User: A proline sits in a loop of my target, a DUF882 domain-containing protein from Alphaproteobacteria, with a 63-residue minibinder modelled against it.

Target: MRGSRDQCKHATRRQIIAGATGWSAATAVGAWPRCSDASFWRIKERKVALHNLWTEEYLELIYWRDGVYLAEPLTQFDYLLRDWRSHQIGKMFRGVFDQLFWLNQTLGGETTFGVISGFRSVETNKMLKKTSEGVATNSLHTYGMAIDVRVQGVASTHVWRQAIELGMGGVGLYRSSDFVHLDVGPVRSWDG

Starting binder: MKELKRKTLGDLEGTYQEDEDTGELQAVFKLKNDDFEFTPPVKDEAQFLSFLEHMFRLLAERQ

In silico complex, binder last:
């Protein structure tokens, strides 16, 4: 457990509770040291790491900083998540990345999501509809509202349970194909 | 399918319906003049209405 917390270069400048952000007060009781540099303990950035399992492309980008979504990183993610069959690039909902960010936190914070499917063109979705039972949920992929992922070294059942706990949308487990579907639609879950 | 309720919010239409053979309930969400279709199962009418409101807000954010 001691990891990064012990590496805090804190100004123990004070046990004073009245630090600018109040962080010193929390430190008095926790495992965290007397570090009063609030910026060290506050997450001011959201970062997601994606590996497209079909194209082998990889991106690890900060897409949100200080309350602002960053257009250039999001555009790069849209390209990575494009429909690799049709080459069509769709715009992904920001909530997809937020769900991945928080899911990563529950999984230990160093997760790369292996992407099976992101944006799907209407054509690709129609093709998959003919060969797959999950078509109704899959139409959220045509609007950039869904992503299918797996995490190397982490059982998909565990990823699924963690995503359910987040309550940030629909979450489906697909055991034989070994992935988890995540979307920004209504909160719901299923075991496919 | 037996239609139990239909409700429209702007361009979004939700249909709450039952499979007469199985008794299973589902929602069908469609957008006017668009290929969008999303058909999640639902437990009851309250969940259908909750899903409808969620989809309405979500699709409005798309703009």
């Amino acid at each position: 457990m001691r990891g990064s917390r012990d590496q805090c270069k804190h100004a123990t400048r004070r046990q004073i509770i009245a630090g600018a952000t109040g962080w010193s007060a929390a430190t008095a009781v926790g495992a965290w040291p007397r570090c009063s540099d609030a910026s060290f303990w506050r997450i001011k950035e959201r970062k997601v790491a994606l590996h497209n399992l079909w194209t082998e492309e990889y991106l690890e980008l900060i897409y949100w900083r200080d309350g602002v979504y960053l257009a250039e990183p999001l555009t790069q993610f849209d390209y990575l998540l494009r429909d690799w069959r049709s080459h069509q690039i769709g715009k992904m909902f920001r909530g997809v990345f937020d769900q991945l960010f928080w899911l990563n936190q529950t999984l230990g914070g160093e997760t790369t999501f292996g992407v099976i499917s992101g944006f799907r063109s209407v054509e690709t979705n129609k093709m998959l509809k003919k060969t797959s039972e999950g078509v109704a949920t899959n139409s959220l992929h045509t609007y950039g509202m869904a992503i299918d992922v797996r995490v190397q070294g982490v059982a998909s059942t565990h990823v699924w349970r963690q995503a359910i706990e987040l309550g940030m949308g629909g979450v489906g487990l697909y055991r034989s194909s070994d992935f988890v579907h995540l979307d920004v639609g209504p909160v719901r879950s299923w075991d496919g | 399918m037996k239609e139990l309720k239909r409700k429209t919010l702007g361009d979004l239409e939700g249909t709450y319906q039952e499979d007469e053979d199985t008794g299973e309930l589902q929602a069908v969400f469609k957008l006017k003049n668009d290929d969008f279709e999303f058909t999640p199962p639902v437990k009851d009418e309250a969940q259908f209405l909750s899903f409808l409101e969620h989809m309405f807000r979500l699709l409005a954010e798309r703009q």

How do they meet?

Model: That proline, target Pro186, is covered by binder Phe38, Phe51, His54 and Met55. The binder also lies across target Phe93, Leu140, Tyr143, Met145 and Val184, a largely hydrophobic surface. All structures and outcomes here are computed predictions, not measurements. Each variant is compared with its parent, the best design so far.

User: What is the predicted verdict on L59F: tighter, looser or the same binding?

Model: Tighter. In the binder's helix, Phe59 rests against target Tyr143 and Met145 just as leucine does, and its broader ring probably fills that space better. Binder Asp34 also gains packing against target Tyr143, and binder Gln63 against target Lys91. This variant becomes the parent.

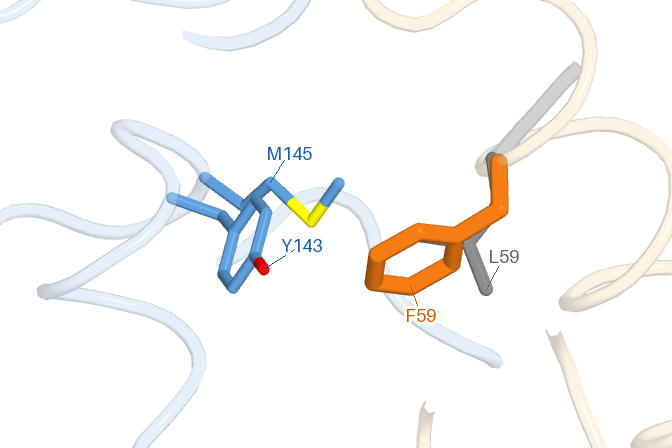
L59F, with the old side chain gray, the new one orange, and target Tyr143 and Met145 blue. Throughout, dashed lines are the polar contacts of just the one model drawn; the text goes by what most predictions agree on, which may be fewer bonds.

User: Does Q63K make this a better binder in the predictions?

Model: No, it is about the same. The binder's last residue loses its contact with target Lys91, which suggests that contact contributes little. Gln63 stays.

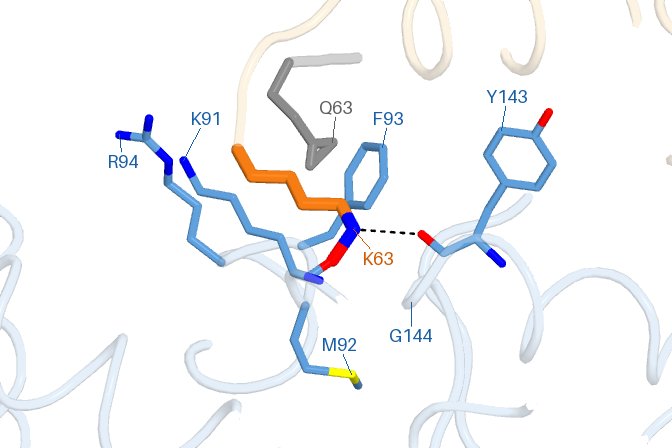
Q63K near target Lys91, Phe93 and Arg94, with the old binder laid onto the new pose.

User: Do F51Y, L58V and R62N together raise, lower or preserve predicted binding?

Model: They raise it. Along the helix, Tyr51 keeps target Pro186 but leaves Arg188, while the smaller Val58 keeps target Phe93 and Val184 but leaves Met145. Asn62 stays against target Phe93, trading Tyr143 for a hydrogen bond to Arg94's backbone, a role that suits its short amide.

The pose shifts: binder Leu31 and Asp34 release target Tyr143, and binder Asp35 and Glu37 form backbone hydrogen bonds to it. No single edit can be credited here, and all three pass into the new parent.

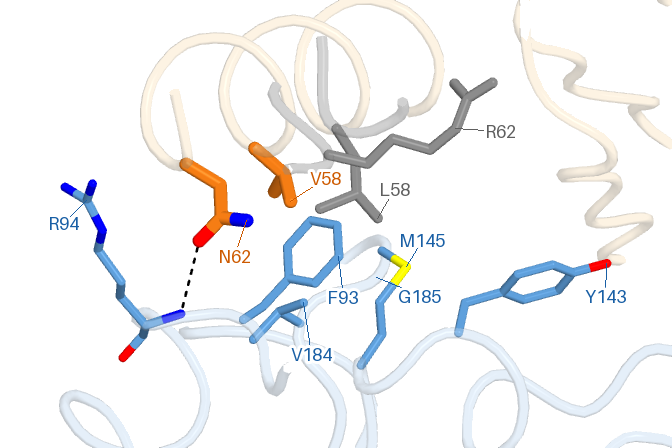
L58V and R62N with target Phe93, Arg94, Tyr143, Met145 and Val184.

User: Rate F38M, Y51V and Q63R together as positive, negative or null for predicted affinity.

Model: Strongly negative, most likely. Met38, on a strand, still meets target Leu140 and Pro186, and Val51 still meets that proline, but Arg63 loses the backbone bond to target Arg94. Binder Glu37 also loses its bond to target Tyr143. Removing two aromatic rings may leave the proline poorly covered. The parent stays.

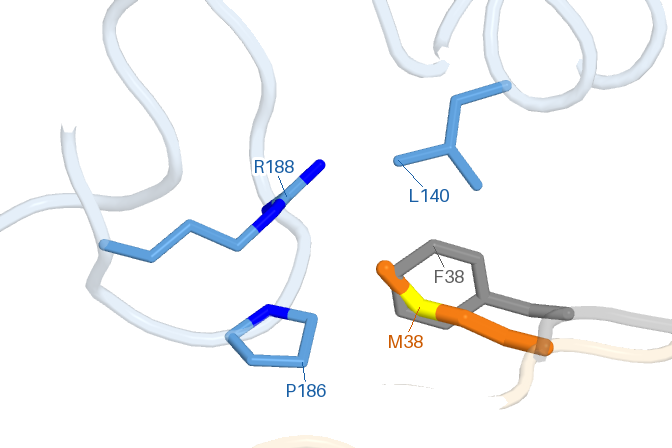
F38M with target Leu140, Pro186 and Arg188.

User: Is the variant with E13T, E61L and Q63K modelled as stronger or weaker than the parent?

Model: Neither; it is predicted to bind about equally. Binder strand position 13 makes no lasting contact either way, and helix position 61 only grazes target Arg94. Lys63 keeps the backbone bond to that arginine, which apparently does not require glutamine. None of these edits is kept.

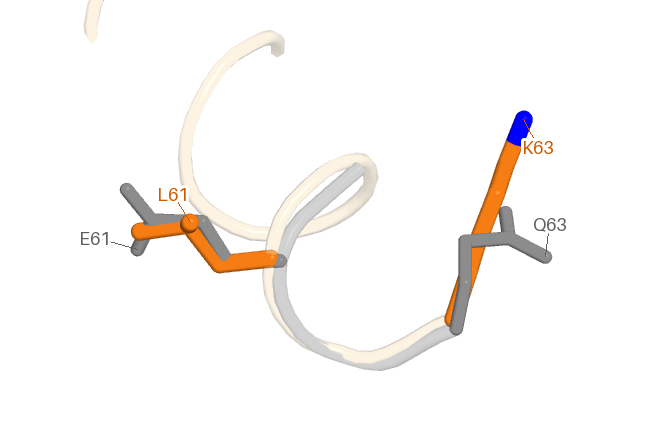
Q63K and E61L, with no target residue close enough to draw.

User: Should E37R with Y51L and F59L be considered a predicted gain of binding?

Model: No, a large loss. In the parent, Glu37 makes a backbone bond to target Tyr143, Tyr51 covers target Pro186, and Phe59 lies on target Phe93 and Met145. The variant cannot be placed reliably, so its contacts are unknown. Losing two rings is a plausible cause, consistent with the earlier gain from L59F. The parent stays.

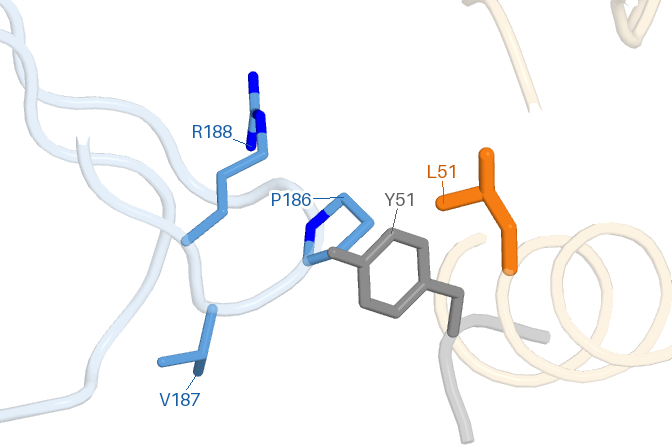
Y51L with target Pro186, Val187 and Arg188.

User: Give a verdict on F36Y, F38Y and E61Q: tighter, looser or the same?

Model: Predicted to be far looser, with no dependable pose, so the parent stays. Its loop residue Phe36 contacts target Leu140, Tyr143 and Met145, and its Phe38 bridges target Leu140 and Pro186. Tyrosine adds hydroxyls that may be costly to bury there, although their effect is not separated from that of E61Q at the rim.

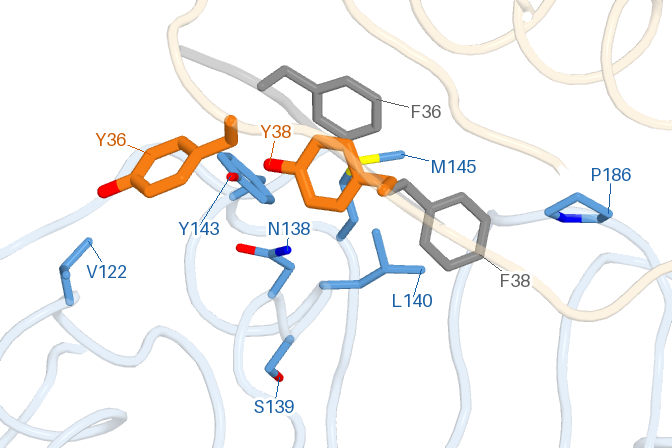
F38Y and F36Y laid onto the parent's pose, near target Leu140, Tyr143, Met145 and Pro186.

User: Do F36L, F38I and M55I make a better binder?

Model: No, a far worse one by prediction, and its placement is uncertain. The edits replace both phenylalanines and the helix methionine that lies on target Gly185 and Pro186. All three replacements are hydrophobic, which suggests that shape matters too. They are dropped.

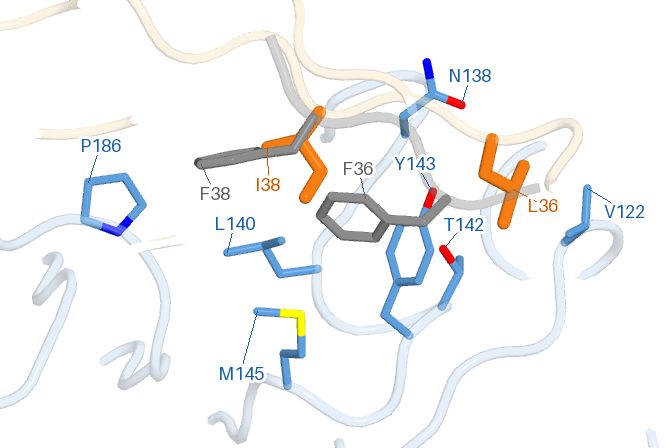
F38I and F36L near target Leu140, Tyr143, Met145 and Pro186.

User: Does E61L alone raise, lower or preserve modelled binding?

Model: It preserves it. Glutamate and leucine both merely brush target Arg94, so charge at this position seems unimportant in this pose. The parent keeps Glu61.

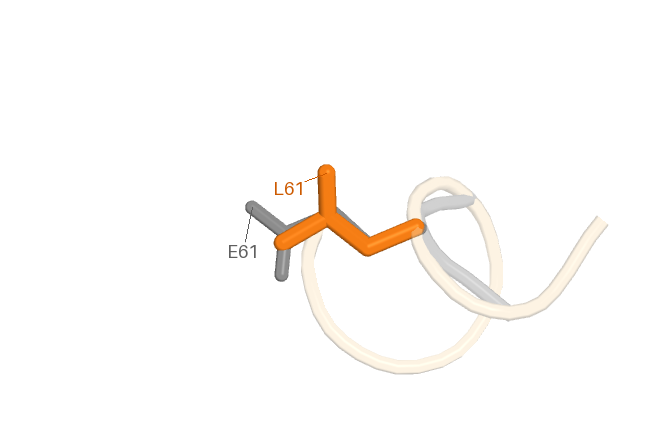
E61L, with no target residue near enough to show.

User: Rate P40V, K43A and E61L together for expected affinity: positive, negative or null?

Model: Positive, most likely. The pose shifts, and Leu61 now lies against target Tyr69 and makes a backbone bond to Arg94. Strand residue Val40 skims target Pro186 and Arg188, where the old proline has no lasting contact, while loop position 43 stays unengaged. Binder Tyr51 gains a hydrogen bond to target Val187's backbone, though binder His54 loses some packing.

Since E61L alone is neutral, the gain appears to need one or both of the other edits, perhaps to reseat the binder. This variant becomes the parent.

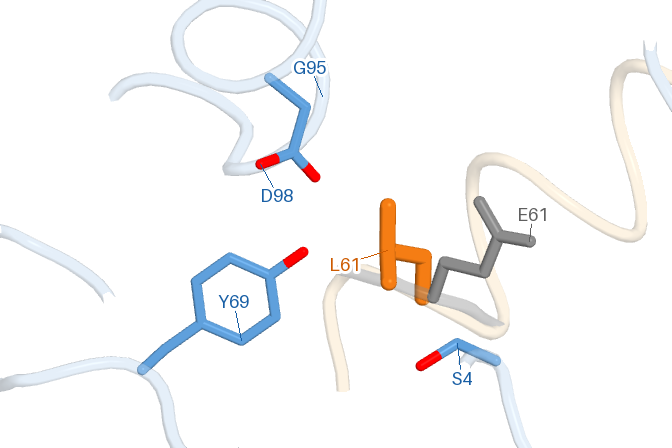
E61L near target Tyr69, Gly95 and Asp98, with the old binder laid onto the new pose.

User: With F36L, F38H and L61K, is the variant stronger or weaker than the parent?

Model: Predicted to be much weaker, with no trustworthy pose. Histidine brings polarity to the position facing target Leu140 and Pro186, leucine replaces the ring on target Tyr143 and Met145, and lysine adds charge where the parent meets target Tyr69. Any of these could contribute, and none is kept.

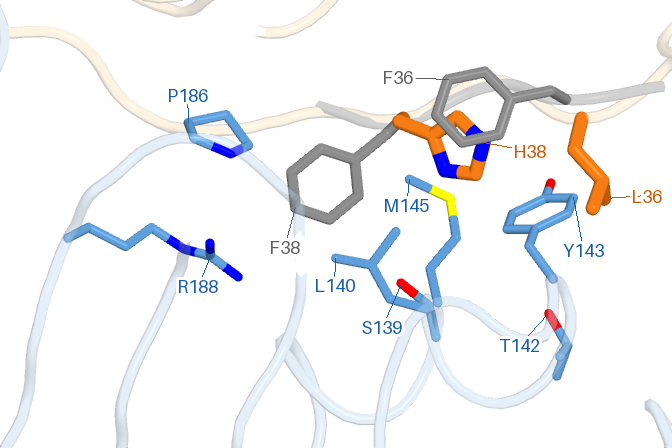
F38H and F36L laid onto the parent's pose, beside target Leu140, Tyr143, Met145 and Pro186.

User: Should F56N be considered a gain-of-binding variant?

Model: No, predicted binding is about unchanged. Neither side chain at this helix position holds a contact with the target, which probably explains the tolerance. Phe56 stays.

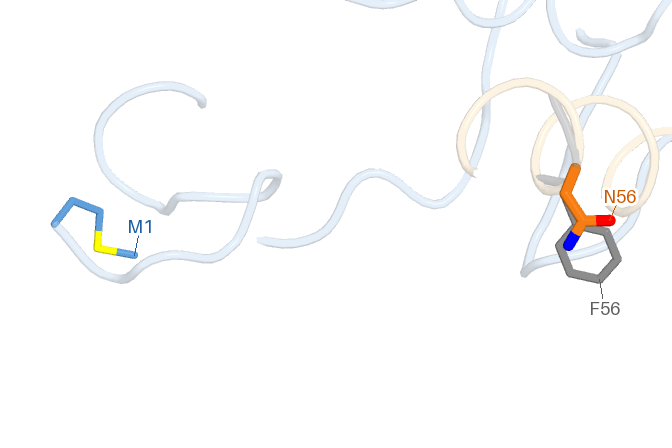
F56N with target Met1.

User: What is the computed verdict on V58L: tighter, looser or the same?

Model: Looser. Leucine keeps target Phe93 and Val184 and adds Met145, but the pose shifts. Although binder His54 regains its packing, Tyr51 loses its bond to target Val187, and Leu61 loses target Tyr69 and Arg94. The longer side chain may lever the helix away from those partners. Val58 stays.

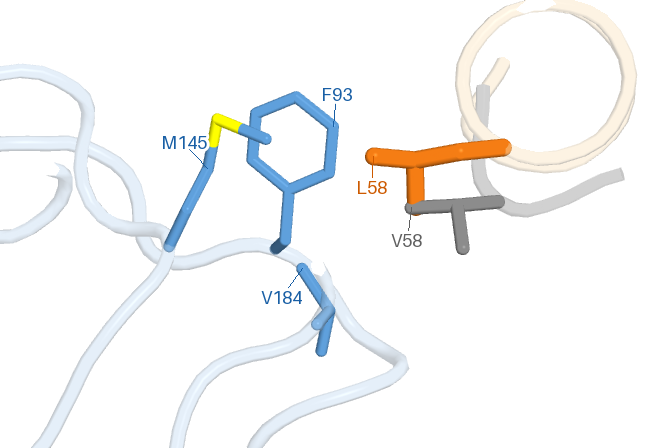
V58L with target Phe93, Met145 and Val184.

User: Do F29L, F36M and N62R make this a better binder?

Model: No, the prediction is a much worse one. Strand position 29 still only grazes target Pro186, while Met36 keeps target Tyr143 and exchanges Met145 for Phe93. Arg62 retains target Phe93 but lacks asparagine's bond to the Arg94 backbone. In the shifted pose, binder Leu61 and Gln63 lose their bonds to that arginine too, and Leu61 leaves target Tyr69. Loosening this end of the binder may explain the drop. The parent stays.

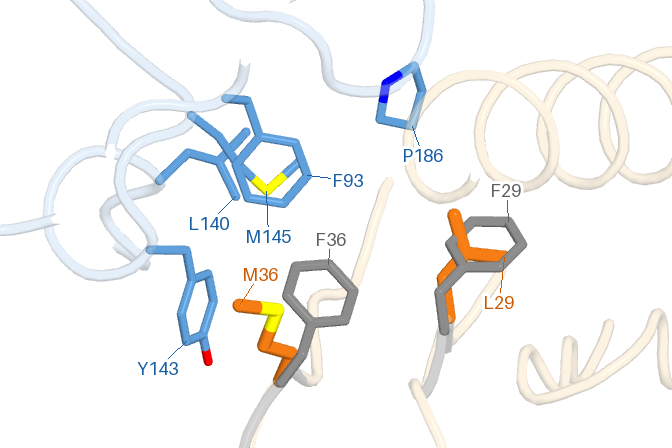
F36M and F29L near target Phe93, Tyr143, Met145 and Pro186.

User: Do F36L, F38D and R57M raise, lower or preserve predicted binding?

Model: They lower it sharply, leaving no reliable pose. Helix residue Arg57 has no regular target partner in the parent, so the lost rings are likelier causes, especially with charged aspartate at the position facing target Leu140 and Pro186. The edits are dropped.

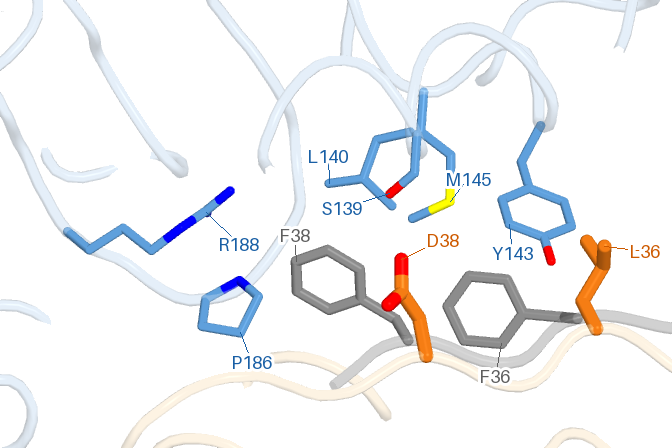
F38D and F36L laid onto the parent's pose, with target Leu140, Tyr143, Met145 and Pro186.

User: Rate F29M, F38W and Q47S together as positive, negative or null for modelled affinity.

Model: Very negative, most likely, and the binder's position is unresolved. In the parent, Phe29 hardly reaches target Pro186 and helix residue Gln47 makes no lasting contact. Tryptophan may be too bulky for Phe38's place on target Leu140 and Pro186, though the other edits could disturb the binder's fold. The parent stays.

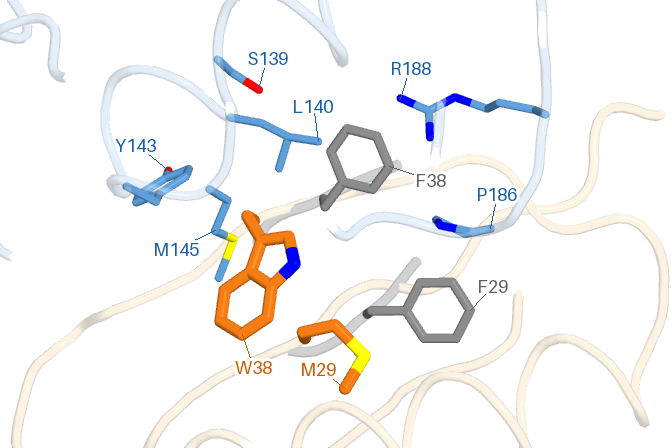
F38W and F29M near target Leu140, Tyr143, Pro186 and Arg188.

User: Which design is best overall, and what does this target want?

Model: The best carries P40V, K43A, F51Y, L58V, L59F, E61L and R62N. It is predicted to bind far better than the start, with a confidently modelled interface.

Final binder: MKELKRKTLGDLEGTYQEDEDTGELQAVFKLKNDDFEFTVPVADEAQFLSYLEHMFRVFALNQ

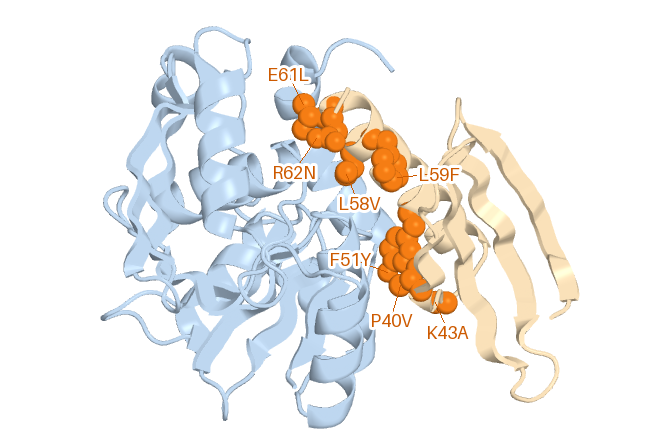
The final complex, with the target pale blue, the binder pale orange, and side chains that differ from the start as orange spheres.

The predictions favor aromatic rings over the hydrophobic surface: Phe36 on target Tyr143 and Met145, Phe38 on target Leu140 and Pro186, Tyr51 alongside Met55 on that proline, and Phe59 on target Phe93. They prefer compact valine at binder position 58, against target Phe93 and Val184, in a pose that lets Leu61 reach target Tyr69.

Hydrogen bonds complete the fit. The polar side chains of binder Tyr51, His54 and Asn62 reach the target's backbone, while binder Asp35 and Glu37 make backbone bonds to target Tyr143, and binder Leu61 and Gln63 to target Arg94.

The predictions disfavor enlarging Val58 to leucine and, above all, replacing Phe36 or Phe38. Every variant that changes either ring fares far worse, although each carries other edits too.